# A minibinder against the helical face of a plasmid stabilization protein

The binder covers a mostly helical surface of a plasmid stabilization protein from Alphaproteobacteria, with smaller contributions from strands and loops. This surface mixes aromatic and aliphatic side chains with small polar residues, arginines and lysines.

Target sequence: MKIVFLEATTRDILWFRYYYRSVFPEGSAKAAAHLKGIQRTLAANPYAGHKSEACENVRELSITRTPFTLIYRVAPTRIEVLRLWDTRQGNGF

Starting binder, 94 residues: SSEEVEELMEELRRLAEEVLKALEELRRDPTEENRERARRLAIRFARLYKRIKRNPGATKEQRKEATVIRGEVIIMAMFVEGGEGFVEILESDD

Every structure and binding outcome here comes from computation, not experiment.

At the start, binder helix 3 lays Ile75, Met76, Met78 and Phe79 against the target, and Arg27 reaches over from helix 1. The binder's Glu17, Glu72, Glu81 and Glu91 form salt bridges. Each variant is compared with its parent, the best design at that point.

## Helix 4 and the end of helix 1

Per the model, Glu84Lys with Glu91Arg appears to compromise binding severely. In the parent, binder Glu91 pairs with target Lys36, while Glu84 has no lasting partner. The variant cannot be placed reliably on the target. An arginine facing Lys36 would plausibly turn attraction into repulsion, but the charge reversals are not tested separately.

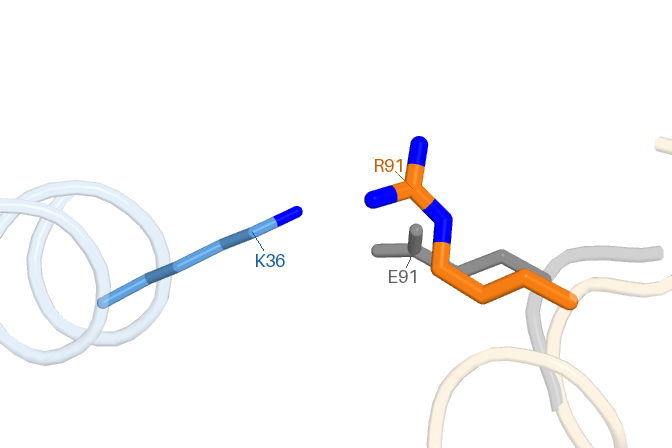
Glu91Arg beside target Lys36, with the old side chain in gray, the new one in orange and target residues in blue. Here and below, any dashes link polar atoms that lie close in one sampled model; some don't hold up in repeat predictions, and the text doesn't count them.

Arg27Asn with Glu84Tyr, against this target: predicted to be strongly unfavorable. The parent's Arg27 hydrogen-bonds to target Thr10 and the Phe5 backbone, and rests against Ile13. No trustworthy bound arrangement emerges for the variant. Asparagine is probably too short to make those contacts, though the tyrosine may share the blame. The starting design remains the parent.

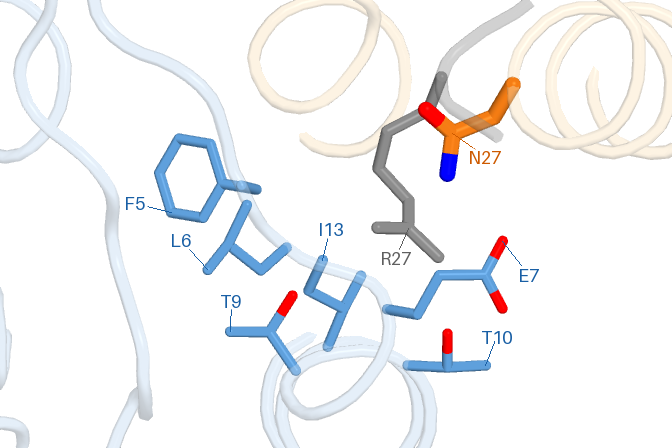
Arg27Asn with target Phe5, Leu6, Thr9, Thr10 and Ile13.

## The nonpolar face of helix 3 and neighboring helix 1

Carrying Ile75Trp, the binder is predicted to bind better than its parent. Isoleucine lies against target Phe16, Ser28 and Ala32. Tryptophan keeps Phe16 and Ala32, extends to Arg17 and Tyr20, and hydrogen-bonds to Ser28, so its broad ring and polar nitrogen seem to suit this mixed patch. Elsewhere, binder Glu24 gains a salt bridge to target Arg17, and binder Arg27 adds hydrogen bonds to target Thr9 and the Leu6 backbone. This variant becomes the parent.

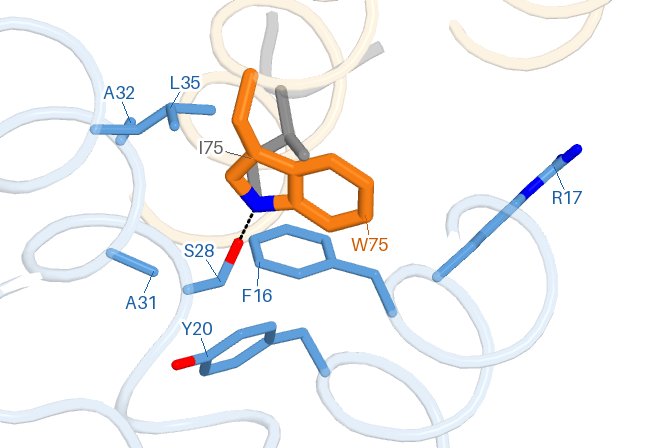
Ile75Trp among target Phe16, Arg17, Tyr20, Ser28 and Ala32.

Due to Arg27Ala and Met78Tyr, the modelled interaction is undermined. Alanine keeps none of the arginine's contacts. At binder position 78, methionine touches target Ala32, Leu35 and Lys36 and makes a backbone hydrogen bond to Gln39; tyrosine lies against Leu35, Lys36 and Gln39 without that bond. Binder Glu24 also loses target Arg17. Either mutation could account for the decline, and neither is kept.

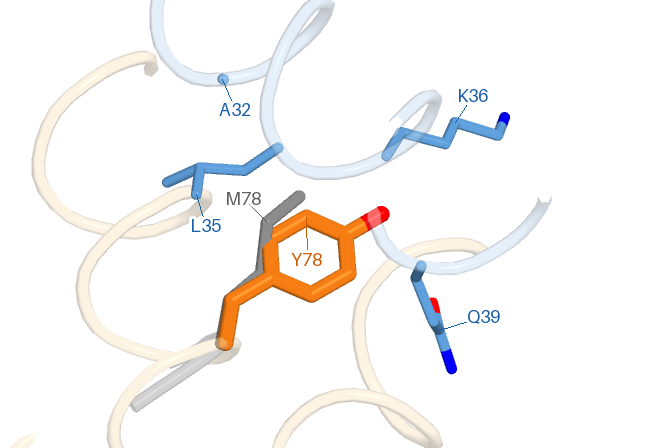
Met78Tyr with target Ala32, Leu35, Lys36 and Gln39.

In the calculation, Arg27Leu alone appears to weaken binding greatly, and the binder no longer settles into a definite position. Leucine could in principle cover target Ile13, but its side chain cannot donate hydrogen bonds to Thr9, Thr10 or the backbone of Phe5 and Leu6. This single mutation suggests that nonpolar bulk is no substitute for arginine's polar tip.

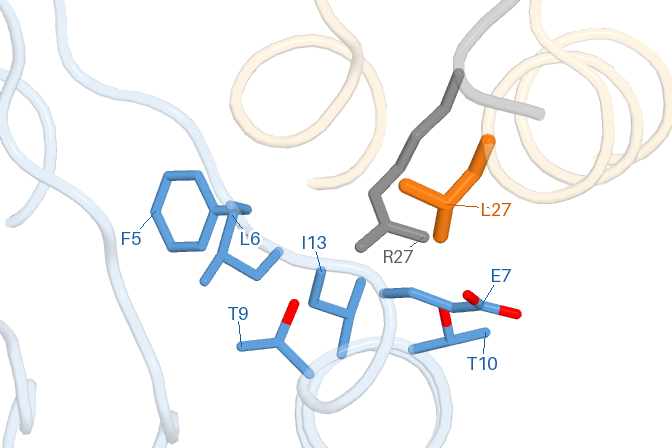
Arg27Leu near target Phe5, Leu6, Thr9, Thr10 and Ile13.

The prediction for Met76Leu is very unfavorable. Methionine fits against target Ile13 and Arg17, whereas leucine only grazes them. Salt bridges also disappear, from binder Glu17 to target Arg17 and Arg21 and from binder Glu24 to Arg17. Although the swap looks conservative, a shorter, branched side chain apparently lacks the reach that this site needs.

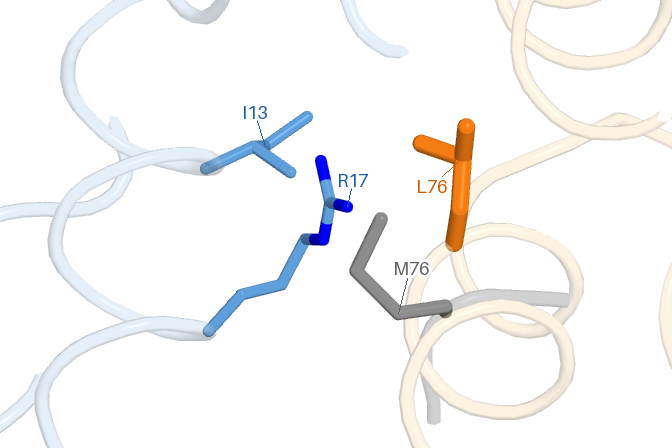
Met76Leu beside target Ile13 and Arg17.

With Arg27Ile and Met78His, the binder is far weaker than the parent in predicted binding. The model finds no dependable complex, so the new contacts are unknown. Isoleucine removes the hydrogen-bonding group at position 27, and histidine brings a polar ring to a site next to target Leu35. Since replacing Arg27 alone can be very costly, this says little about histidine.

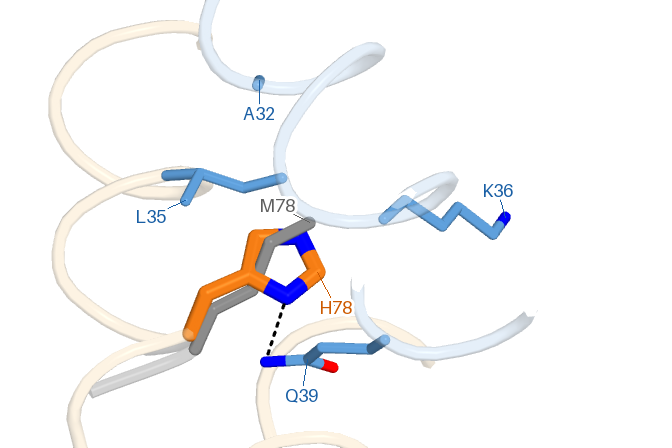
Met78His with target Ala32, Leu35, Lys36 and Gln39.

Phe79Met severely undermines the computed interaction. The parent's phenyl ring sits among target Phe5, Ile13, Phe16, Leu35 and Leu84, a hydrophobic pocket formed by helices and strands. With methionine, the binder's placement becomes uncertain. The pocket probably needs the size and flat shape of the ring as well as its nonpolar character.

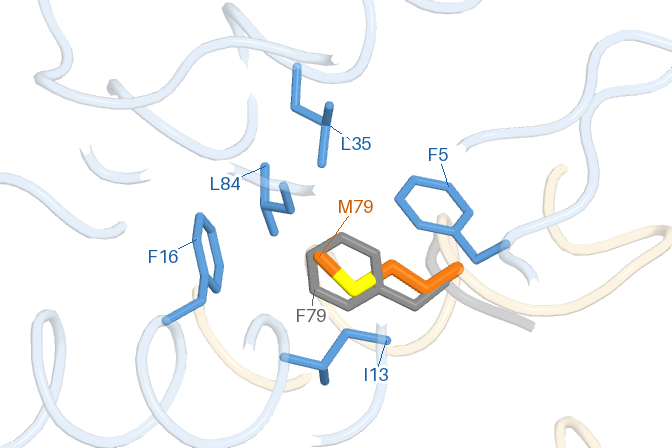
Phe79Met among target Phe5, Ile13, Phe16, Leu35 and Leu84.

Per the model, Leu20Asp appears to compromise binding badly. Leucine only brushes target Arg17 and Arg21, and aspartate makes a new salt bridge to Arg17. However, binder Glu17 and Glu24 lose their bridges to this arginine patch. The added carboxylate may compete with its neighbors, and aspartate also supports a helix poorly. A new salt bridge has to be weighed against what it displaces.

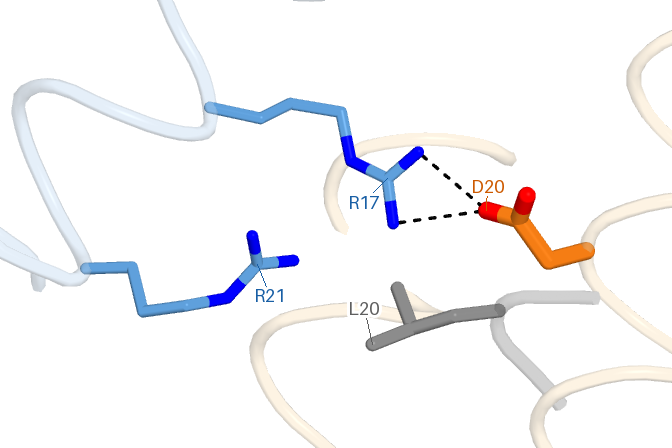
Leu20Asp opposite target Arg17 and Arg21.

Glu24Pro with Arg27Ile: strongly unfavorable in the prediction. Neither new residue holds a contact, so position 24 loses its bridge to target Arg17 and position 27 its hydrogen bonds. The backbone bond from binder Met78 to target Gln39 goes too. Proline may also distort helix 1, although its effect cannot be separated from the loss of arginine.

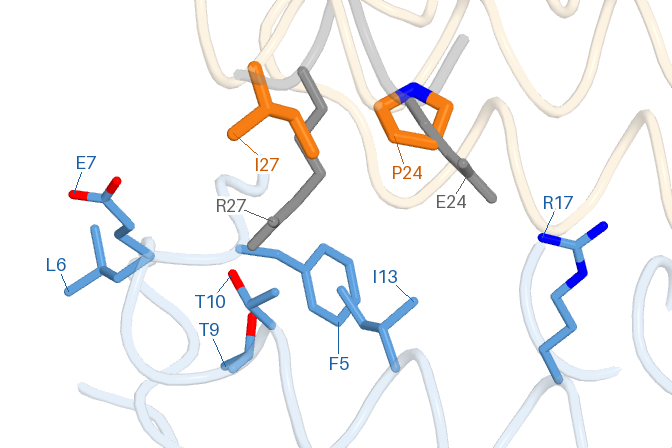
Glu24Pro and Arg27Ile with target Phe5, Thr9, Thr10, Ile13 and Arg17.

## Along helix 3

Carrying Met78Leu, the binder improves on its parent in modelled binding. Leucine gives up methionine's contact with target Ala32, keeps Leu35 and Lys36, and now rests against Gln39 while preserving the backbone hydrogen bond to it. Binder Val87 loses contact with target Lys36. Leucine favors helices and has less flexibility to surrender on binding, which may explain the gain. The new parent carries Trp75 and Leu78.

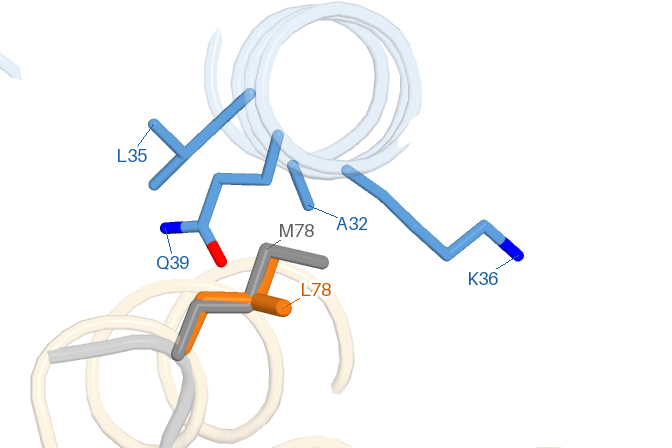
Met78Leu beside target Ala32, Leu35, Lys36 and Gln39.

Due to Glu72Arg, the predicted interaction is greatly weakened. Glutamate forms salt bridges with target Arg17 and Arg21. Arginine still touches Arg21 and keeps the backbone hydrogen bond to target Ser28, but the bridges are gone. Because the other contacts survive, positive charge facing a positive patch is the likely cause.

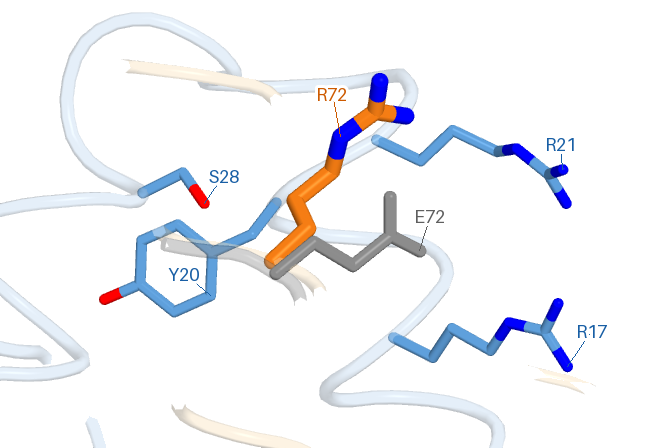
Glu72Arg with target Arg17, Tyr20, Arg21 and Ser28.

By the calculation, Trp75Arg appears to damage binding heavily. Tryptophan covers target Phe16, Arg17, Tyr20 and Ala32, and the arginine variant yields no convincing bound structure. Its charge would presumably be partly buried in a largely nonpolar site, close to the like charge of target Arg17.

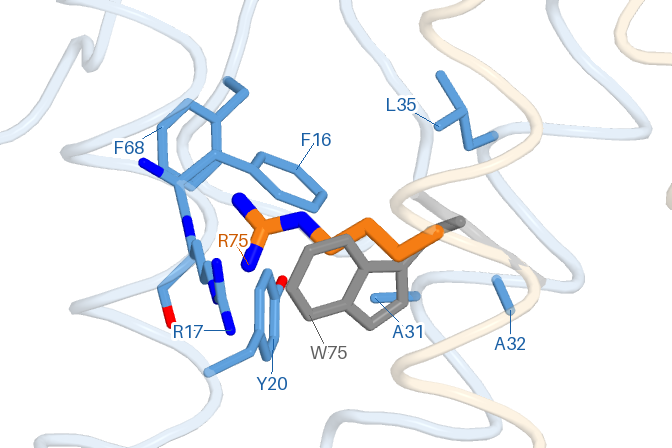
Trp75Arg, overlaid on the parent's pose, with target Phe16, Arg17, Tyr20, Ala32 and Leu35.

For Val68Ser with Trp75Ile, the prediction is favorable. Serine retains valine's backbone hydrogen bond to target Ser28 and adds a bond to the backbone of Pro25, in a target loop. Isoleucine contacts target Phe16, Tyr20, Ser28 and Ala32, giving up Arg17 and the hydrogen bond to Ser28. Binder Glu17 and Glu72 lose their bridges to target Arg17, while binder Glu24 now lies against it. Tryptophan outranks isoleucine in the earlier background, so serine's hydroxyl is a plausible source of the gain, but no variant isolates it. Both mutations pass into the parent.

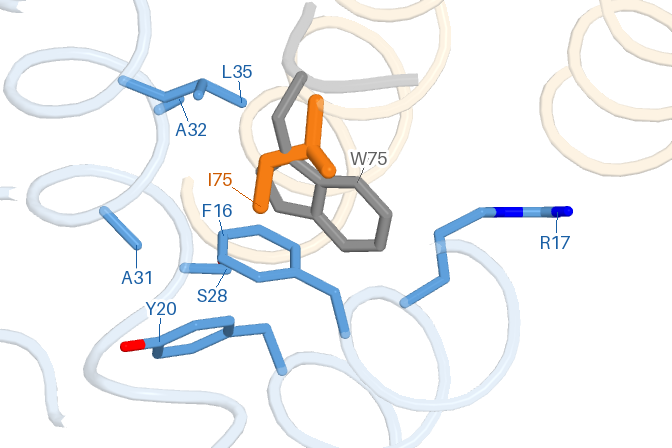
Trp75Ile among target Phe16, Arg17, Tyr20, Ser28 and Ala32.

## The rim of the interface

With Met9Leu and Glu65Arg, the binder is improved in predicted binding. Neither position, in helix 1 and helix 3 respectively, holds a target contact before or after. The only new feature is that binder Arg13 comes near target Arg21, a like-charge pairing that would not be expected to help. The contacts do not explain this result. Both mutations are carried forward.

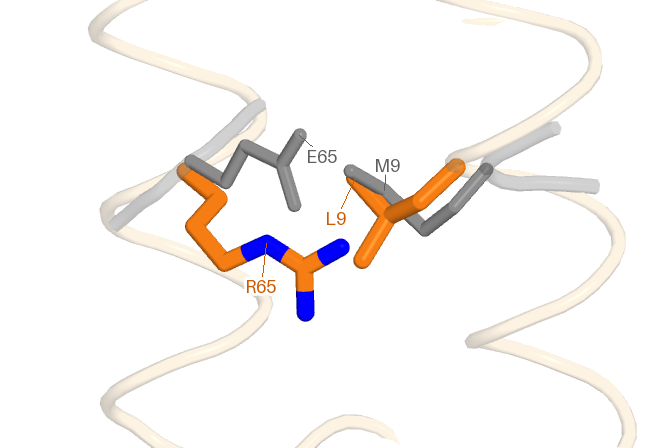
Met9Leu and Glu65Arg, with no target residue near enough to draw.

Glu81Lys and Glu91Trp together sharply undermine the modelled interaction. In the parent, the loop residue Glu81 pairs with target Lys2, and Glu91 with target Lys36. Lys81 finds no partner, and Trp91 lies on target Ala32 and Ala33 instead. The added nonpolar contact apparently fails to make up for the lost salt bridges, though each mutation's share is unknown.

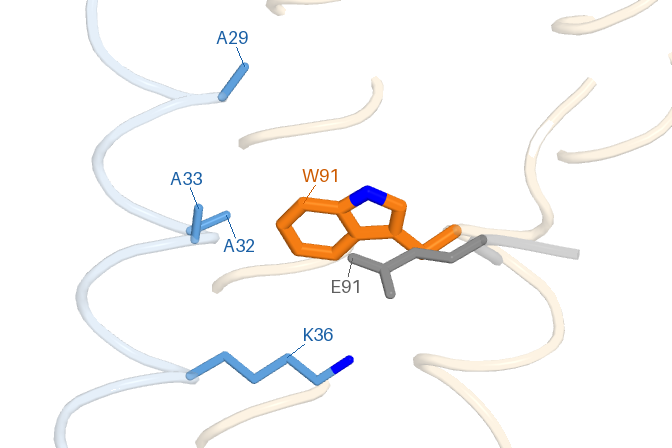
Glu91Trp with target Ala29, Ala32, Ala33 and Lys36.

## Around target Ile13 and Arg17

Per the model, Met76Tyr appears to compromise binding. In this parent, methionine lies against target Arg17, and tyrosine touches Ile13 as well. Binder Glu24, however, no longer presses against Arg17. Together with the leucine result, this suggests that a slender, flexible chain fits here better than a branched chain or a rigid ring. Met76 stays.

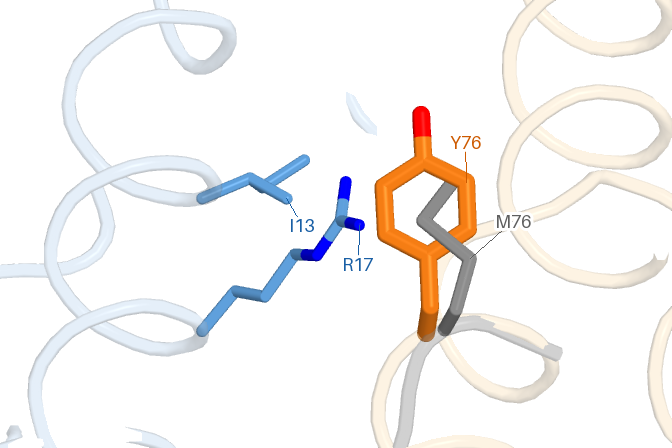
Met76Tyr beside target Ile13 and Arg17.

Glu24Leu with Arg27Pro, against the target: computed to be highly unfavorable. Leucine makes only glancing contact with target Arg17, where glutamate forms a salt bridge, and proline loses all of Arg27's contacts. Binder Glu17 regains its bridge to target Arg17, but binder Glu72 loses target Arg21. The lost polar contacts, perhaps with strain from proline in the helix, seem to outweigh the gains. The parent is retained.

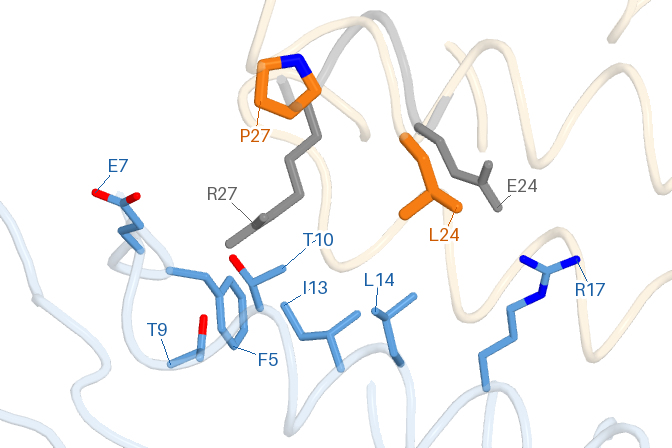
Glu24Leu and Arg27Pro with target Phe5, Thr9, Thr10, Ile13 and Arg17.

## The whole interface

The best design differs from the start by Met9Leu, Glu65Arg, Val68Ser and Met78Leu, with isoleucine again at position 75. It ranks far above the start in predicted binding, and its interface is modelled with confidence.

Final sequence: SSEEVEELLEELRRLAEEVLKALEELRRDPTEENRERARRLAIRFARLYKRIKRNPGATKEQRKRATSIRGEVIIMALFVEGGEGFVEILESDD

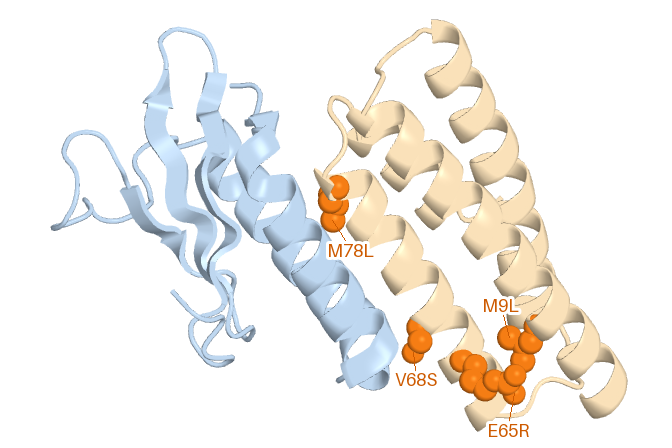
The final complex, with the target in pale blue, the binder in pale orange and side chains that differ from the start as orange spheres.

The predictions favor a nonpolar face on binder helix 3: phenylalanine at 79 in the hydrophobic pocket, methionine at 76 against target Arg17, leucine at 78, and isoleucine or tryptophan at 75 over target Phe16 and Tyr20. On helix 1, they favor arginine at 27, whose long side chain reaches target Thr9, Thr10 and the nearby backbone.

Around this core, they favor acidic side chains facing the target's basic ones: Glu17, Glu24 and Glu72 toward Arg17 and Arg21, Glu81 toward Lys2, and Glu91 toward Lys36. Support for Glu24, Glu81 and Glu91 comes from paired mutations, as does that for Ser68, Leu9 and Arg65, and Glu17 is never mutated.

The predictions argue against positive charge at 72 or 75, replacing Arg27 with shorter or nonpolar residues, and crowding an aspartate into position 20. Even mild hydrophobic swaps need to be judged by site: methionine to leucine improves predicted binding at 78 and greatly impairs it at 76.